A binder for this site on the Barstar (barnase inhibitor) domain-containing protein from Segniliparus had to deal with mixed chemistry. Nonpolar side chains, which benefit from burial, shared the surface with charged side chains and exposed backbone groups, which are costly to remove from water unless they find a partner.

Target sequence: MSEATREGSAFEILVGEPGHFDSSASLLAAEGNIVRFIRGHKAPTKAALLDEFAAALQFPFSFGHNWDALSDSLADLDWLGVAFGYYIVIWDADKFLAAEPEALETFVKIVQDANLTWANSQRKPFKVVLQVSQDKAEQVKAAWARVAGPIPAAAHDTGWD

Starting minibinder, 93 residues: SKRKRREEQKALAKEIEEFLEKLEEEDDEDEALEEILEFLKKHKDFPIAKKSLEFYENQYELAEEQGEFNEEKIAEITKAPINALSNFIKYYR

Here is the predicted structure of the unmutated complex.
Amino acid sequence: MSEATREGSAFEILVGEPGHFDSSASLLAAEGNIVRFIRGHKAPTKAALLDEFAAALQFPFSFGHNWDALSDSLADLDWLGVAFGYYIVIWDADKFLAAEPEALETFVKIVQDANLTWANSQRKPFKVVLQVSQDKAEQVKAAWARVAGPIPAAAHDTGWD
Amino acid sequence: SKRKRREEQKALAKEIEEFLEKLEEEDDEDEALEEILEFLKKHKDFPIAKKSLEFYENQYELAEEQGEFNEEKIAEITKAPINALSNFIKYYR
Repeated sequence: MSEATREGSAFEILVGEPGHFDSSASLLAAEGNIVRFIRGHKAPTKAALLDEFAAALQFPFSFGHNWDALSDSLADLDWLGVAFGYYIVIWDADKFLAAEPEALETFVKIVQDANLTWANSQRKPFKVVLQVSQDKAEQVKAAWARVAGPIPAAAHDTGWD
Repeated sequence: SKRKRREEQKALAKEIEEFLEKLEEEDDEDEALEEILEFLKKHKDFPIAKKSLEFYENQYELAEEQGEFNEEKIAEITKAPINALSNFIKYYR
């Protein structure tokens, strides 16, 4: 098992109930990051995912509602302002794309490309944090690892205390 | 002690608030930048100030390497530390 490091991964997993992470998100913001939330239960399909991202990240009205548009938008984010880094937290990650699991590989590639783009062009972290309850954690880790590789746990010093 | 650290962060938040109010009175962008950097250096023992300085230095170096160094880029680089300080105030109020 190669130890996936948080520096080298576009994804992290956070096991626990959503309410336990409000202070973690506030601390990330207090450290100069932009934090946005995706409600996994509202994004069971590609179409719903695109709507949820557009709303949560305040995509411009011209957003094309397709994978290419999502890819372009995640590599840009100018309208959100300038930040040290970007964190997208997906609540209930076990429900995210659950009605359209074949779409997960494409989403993962888009996030991985955005992560590299921000690191290489601007030296900024861009991370997707997968929040999942304890009873679903192994299921989510397994499903996402098949397409993303090993997913490290979110560190306590990313703001959870 | 954790209580002492929390009290120190609340005191810093108060200093940041006063600093940001004074900064709004500064019309000269170059002078405002110098004041921001001096404030951050004064408080470099706090993680927020250290991270803000590191961010500024990294982005400054990147802008030079990319040939994009200009007033608009400097203003952009400066916005993130200001936003971070504002968020710090909200968290530790």

All structures and outcomes described here came from computational prediction, and none was measured experimentally. In the starting model, binder helices 3 and 4 met a target loop bearing V82, A83 and F84. Helix 3 also reached target E31 and the S121 to K124 segment, while helix 4 extended to the target helix carrying S26 to A30. Each trial introduced mutations into the best binder so far, termed the template, and was compared with it.

Trial 1 combined K51->W, S52->W and A80->W and was predicted to impair binding severely. In the template, K51 formed a salt bridge with target E31, S52 grazed target F84, and A80 lay against target V82, A83 and F84. The variant could not be placed reliably, perhaps because three bulky rings crowded the interface while a charge pair was lost.

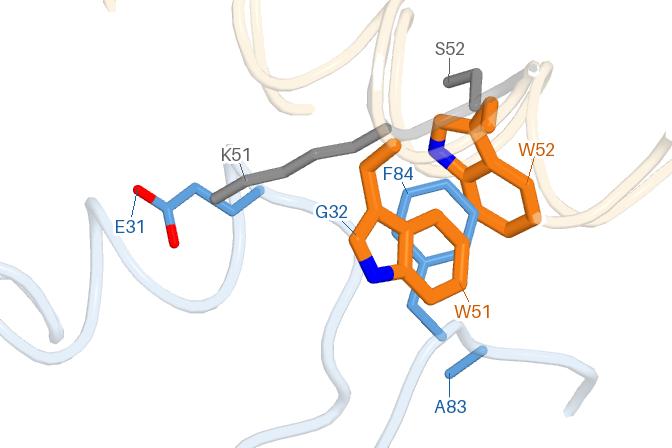
K51->W and S52->W are overlaid on the template pose, with old side chains in gray, new ones in orange, and target E31, G32, A83 and F84 in blue. In every panel, a dashed line is a polar contact in that particular model; some don't hold up in repeat predictions, and the text doesn't count them.

In trial 2, K51->Y, F55->M and E65->D were computed to be highly unfavorable. These helix 3 positions had supplied salt bridges to target E31 (from K51) and R123 (from E65), plus an aromatic ring against target F84 and K124. No dependable pose emerged, and the three effects could not be separated.

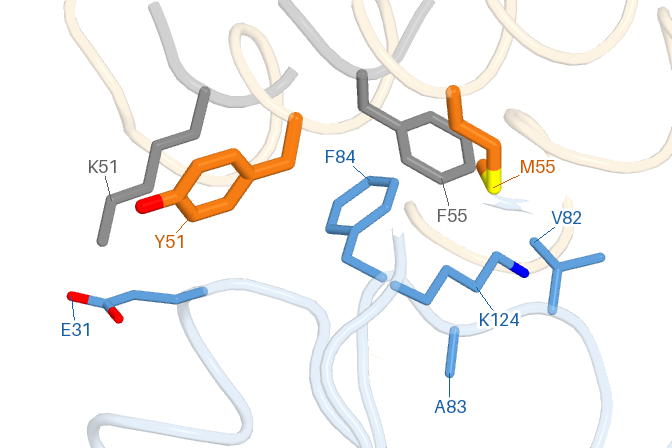
F55->M and K51->Y are shown with target E31, V82, F84 and K124.

Trial 3 introduced P47->K, K51->L and N58->D, which together were predicted to improve binding and were carried forward. The salt bridge to target E31 passed from position 51 to K47, one helical turn away, where proline had made no stable contact. L51 rested against both E31 and F84 of the target, and D58 engaged target R123 more closely than asparagine had, although binder F55 lost contact with target K124. The arrangement plausibly added nonpolar burial without giving up the charge pair.

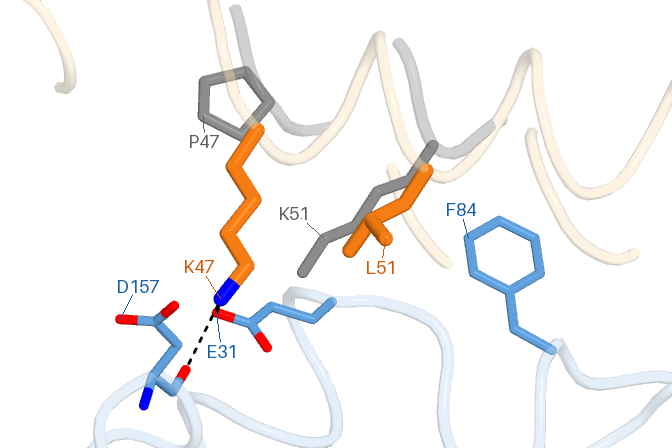
K51->L and P47->K are shown with target E31, F84 and D157.

With A80->I alone, the trial 4 variant was predicted to bind much more weakly. Alanine had fitted against target V82, A83 and F84, and the mutant had no well-defined pose. Helix 4 probably passed too close to this loop to admit a branched side chain.

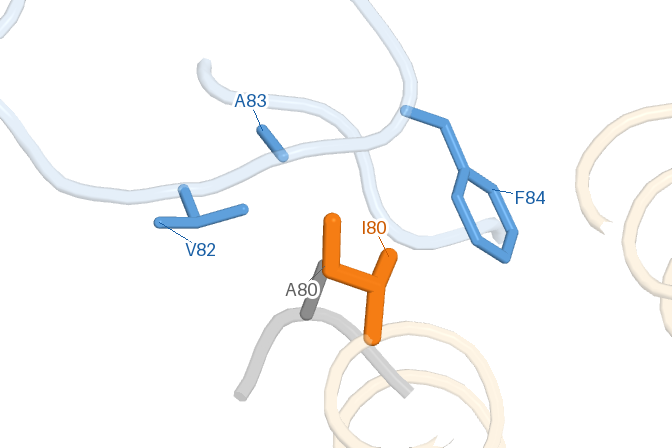
A80->I is shown beside target V82, A83 and F84.

Trial 5, comprising A84->L, N87->T and Y91->I, was predicted to diminish binding sharply. Binder A84 had touched target F84, N87 had hydrogen-bonded to the backbone of target A29, and Y91 had covered target S26, L27 and A30. Crowding by the leucine was one possible cause, but the modelled complex was too uncertain to tell.

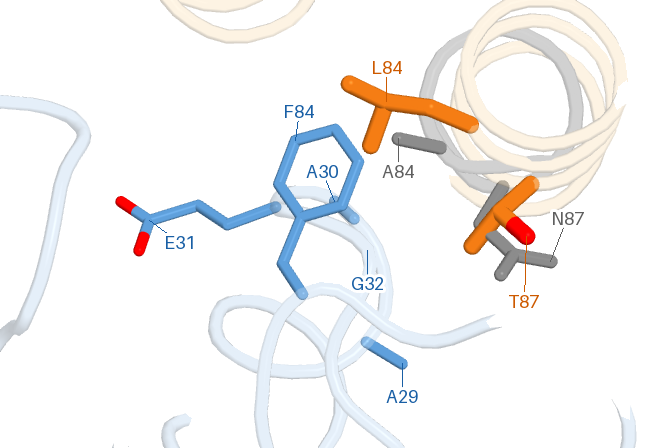
A84->L and N87->T appear with target A29, A30, E31 and F84.

In trial 6, N87->Y was computed to be unfavorable. Tyrosine still contacted target A29 but lacked the hydrogen bond to its backbone, suggesting that the short amide offered a polar fit that the larger ring could not replace.

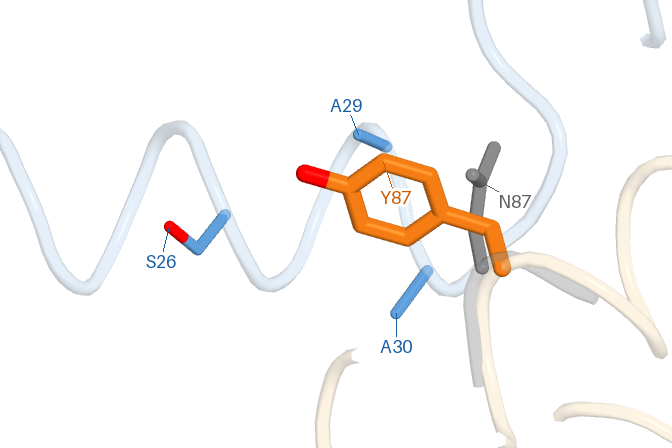
N87->Y is shown with target S26, A29 and A30.

L51->F, in trial 7, was predicted to impair binding greatly. Leucine had lain against target E31 and F84, whereas the variant yielded no credible pose. The space there apparently suited an aliphatic side chain better than a larger, rigid ring.

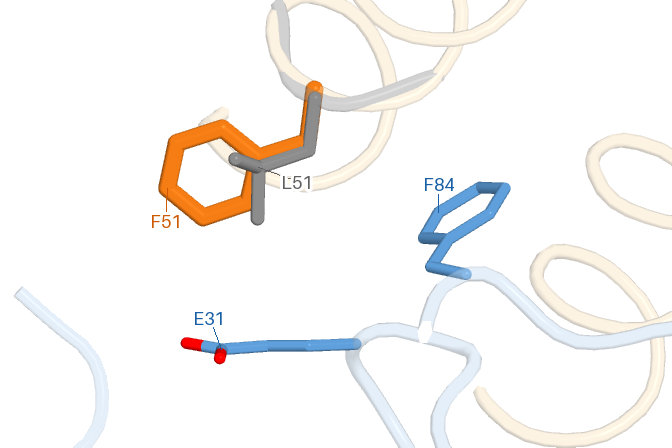
L51->F is shown with target E31 and F84.

Trial 8 joined L51->F to N87->F and F88->L, and this variant was predicted to bind far more weakly. It removed the amide that bonded to the target A29 backbone and altered a marginal contact between binder F88 and target A30. Its placement was unresolved, and L51->F alone could have accounted for that.

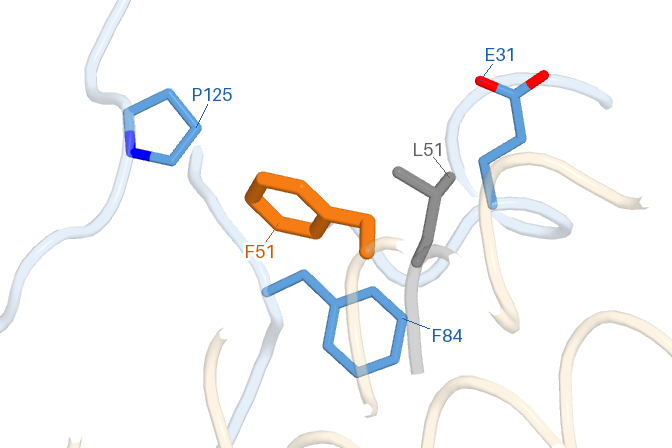
L51->F is overlaid on the template pose near target E31, F84 and P125.

The reversion K47->P in trial 9 was computed to be strongly unfavorable. It removed the salt bridge to target E31 and left no reliable pose. The starting design had accommodated P47 while K51 supplied that bridge, so target E31 appeared to need a lysine from one position or the other.

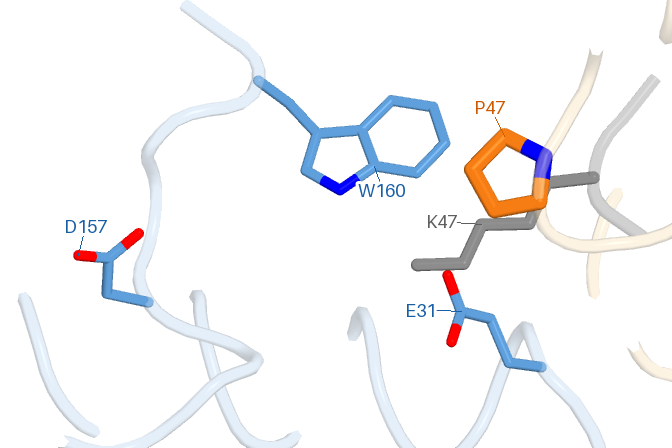
K47->P is shown with target E31, D157 and W160.

Trial 10 brought together K50->Q, K79->E and A80->G, and was predicted to boost binding markedly, giving a new template. Position 50 had no persistent target contact before or after. G80 only brushed the loop that alanine had pressed against, while E79, unlike the lysine, contacted target V82 and hydrogen-bonded to its backbone. Binder N83 gained a hydrogen bond to that backbone too, and binder F55 gained contact with the same valine. Removing a methyl group may have let the neighboring residues settle against the loop, although the glycine was not tested alone.

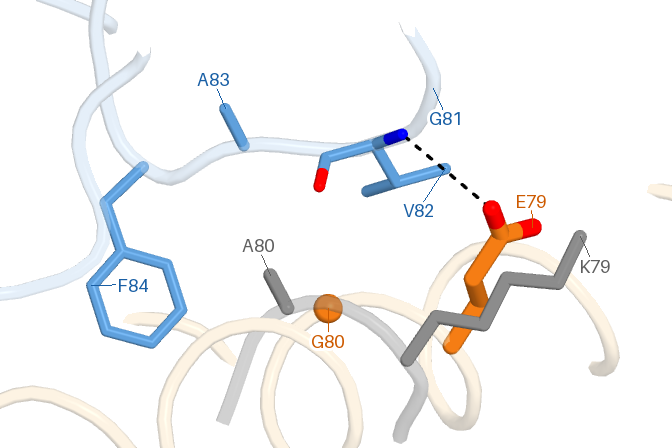
A80->G and K79->E appear with target G81, V82, A83 and F84.

In trial 11, Q66->R was predicted to improve binding and was retained. Glutamine at this helix 3 position had hydrogen-bonded to the backbone of target S121, and arginine reached the backbones of both N120 and S121. Its length and multiple donor groups likely suited the carbonyls exposed at the end of that target helix.

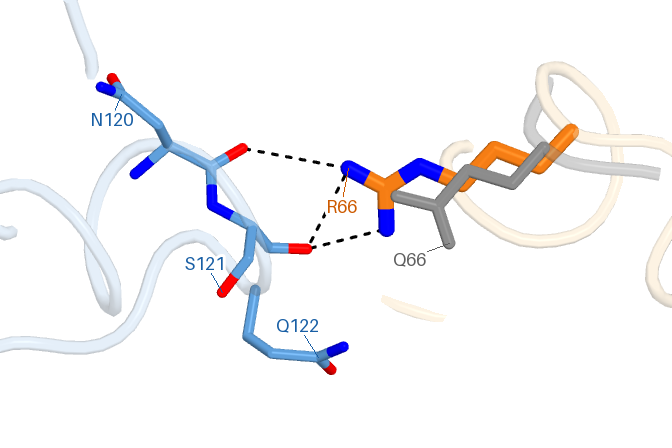
Q66->R is shown with target N120, S121 and Q122.

Q9->N, D30->E and I82->T, in trial 12, left predicted binding essentially unchanged and were not adopted. These positions, in binder helices 1, 2 and 4, made no lasting contact with the target in either form.

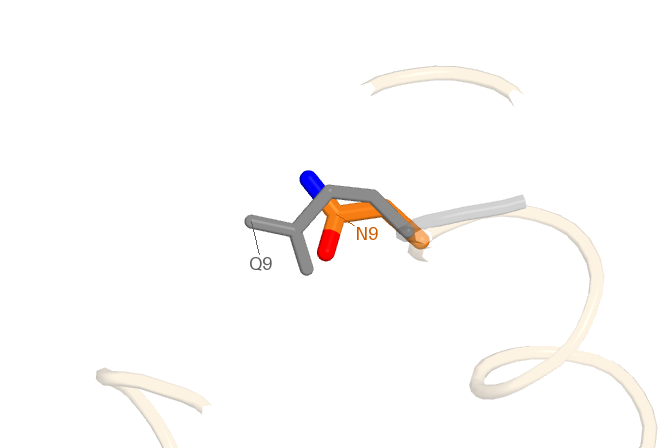
Q9->N is shown, with no target residue near enough to be drawn.

Trial 13 combined R66->L, E79->D and N83->F and was predicted to diminish binding substantially. L66 lost the backbone hydrogen bonds to target N120 and S121, and the shorter D79 scarcely reached target V82. F83 traded the hydrogen bond to the V82 backbone for contact with target G32, V82, A83 and F84. Binder F55 and Y91 also lost touch with target V82 and L27, respectively. The added nonpolar contact evidently did not offset these losses.

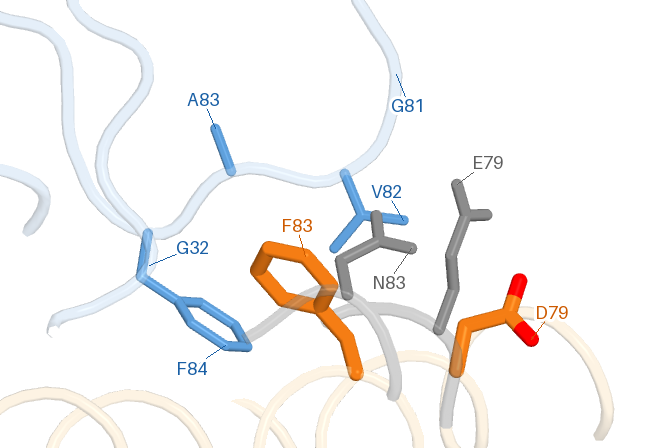
N83->F and E79->D appear with target G32, V82, A83 and F84.

In trial 14, S52->D, F55->V and D58->E were computed to be very unfavorable. S52 and F55 had both contacted target F84, F55 also covered target V82, and D58 formed a salt bridge with target R123. The variant's pose was indeterminate, but placing a carboxylate beside the target's phenyl ring while shrinking its nonpolar cover would be expected to be costly.

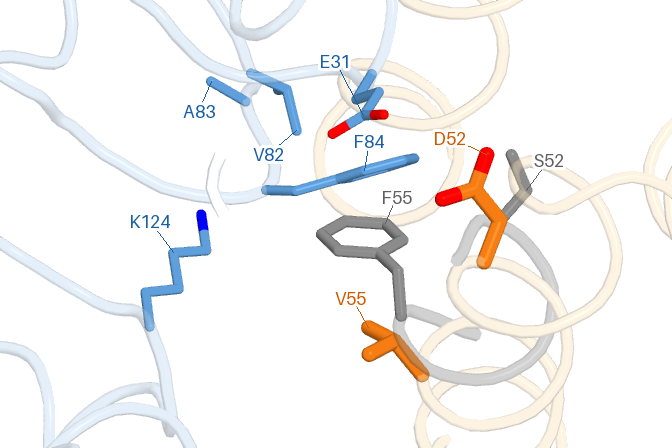
F55->V and S52->D are overlaid on the template pose near target V82, A83 and F84.

The trial 15 variant, carrying L51->A, E65->Y and F88->V, was predicted to bind much more weakly. It shortened the leucine that met target E31 and F84, removed an acidic partner of target R123, and reduced the side chain near target A30. Any of these could have contributed, and no trustworthy complex was obtained.

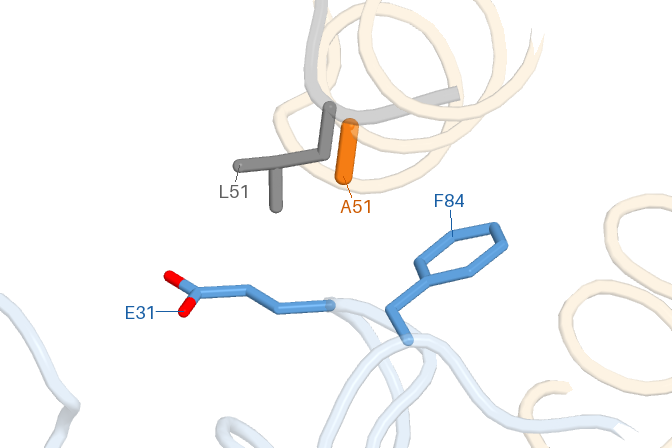
L51->A is shown with target E31 and F84.

F55->R, Q59->Y and N83->D, in trial 16, were predicted to impair binding severely. A charge replaced the ring lying on target V82 and F84, and the amides bonded to the backbones of target Q122 (from Q59) and V82 (from N83) were both removed. Aspartate normally cannot donate a hydrogen bond as asparagine does, which may have mattered, though the new geometry was unresolved.

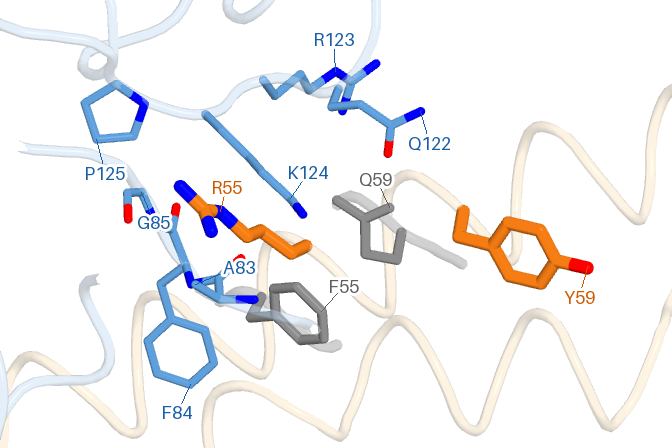
F55->R and Q59->Y are overlaid on the template pose near target F84, Q122, R123 and K124.

Trial 17 introduced L62->Y, R66->N and E76->W, a set computed to be strongly unfavorable. L62 had lain along target Q122 and R123, whereas tyrosine contacted target S121 instead. N66, probably too short, lost arginine's backbone hydrogen bonds. W76 touched target V82, as glutamate had, and found no additional partner.

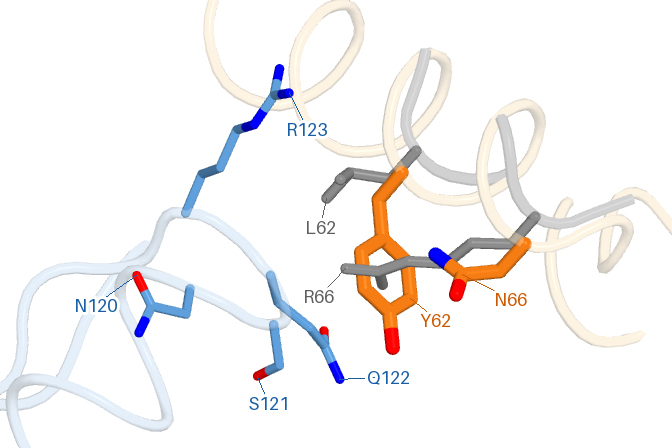
L62->Y and R66->N appear with target N120, S121, Q122 and R123.

In trial 18, E54->K, P81->L and Y91->V were predicted to boost binding and were kept. L81 rested on target F84, which proline had only grazed. V91 preserved contact with target S26 and A30 but not L27, and position 54 remained without a stable partner. Better burial of target F84 and removal of a proline from helix 4 were plausible reasons, although no mutation was isolated.

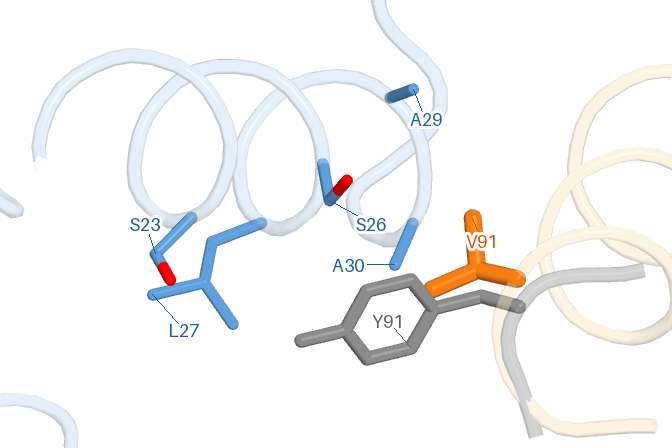
Y91->V is shown with target S26, L27, A29 and A30.

The trial 18 variant was the best design overall and was predicted to bind far more tightly than the starting minibinder. It carried P47->K, K50->Q, K51->L, E54->K, N58->D, Q66->R, K79->E, A80->G, P81->L and Y91->V. In its model, binder K2 and K47 also touched target D161 and W160, respectively.

Final sequence: SKRKRREEQKALAKEIEEFLEKLEEEDDEDEALEEILEFLKKHKDFKIAQLSLKFYEDQYELAEERGEFNEEKIAEITEGLINALSNFIKVYR

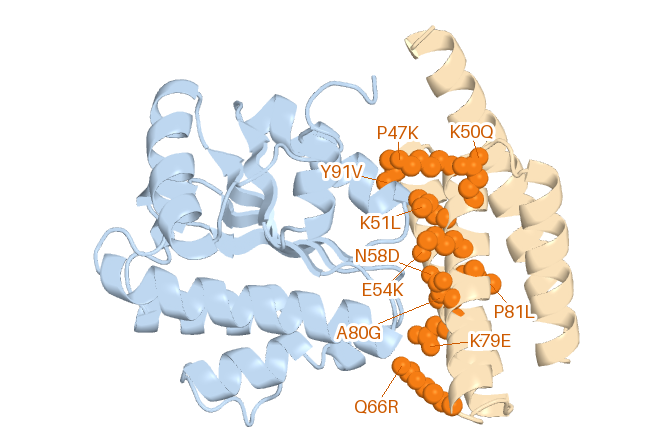
The final complex is shown with the target in pale blue, the binder in pale orange, and side chains that differ from the start as orange spheres.

Taken together, the predictions favored a largely nonpolar enclosure for target F84, built from binder L51, S52, F55, L81 and A84, with minimal bulk at position 80 and with E76 and E79 against target V82. Around it they favored complementary charges: a lysine at position 47 for target E31, and acidic residues at 58, 61 and 65 for target R123, alongside binder L62. Exposed target backbone was best met by polar side chains, namely binder Q59, R66 and N83. Asparagine was also preferred to tyrosine at position 87, although its hydrogen bond was not evident in the final model, where nonpolar F88 and V91 of the binder covered target A30. The clearest changes to avoid were isoleucine at 80, phenylalanine at 51, and leaving target E31 without a positive partner. Combined mutations further argued against placing charges next to target F84 or exchanging backbone hydrogen bonds for hydrophobic bulk.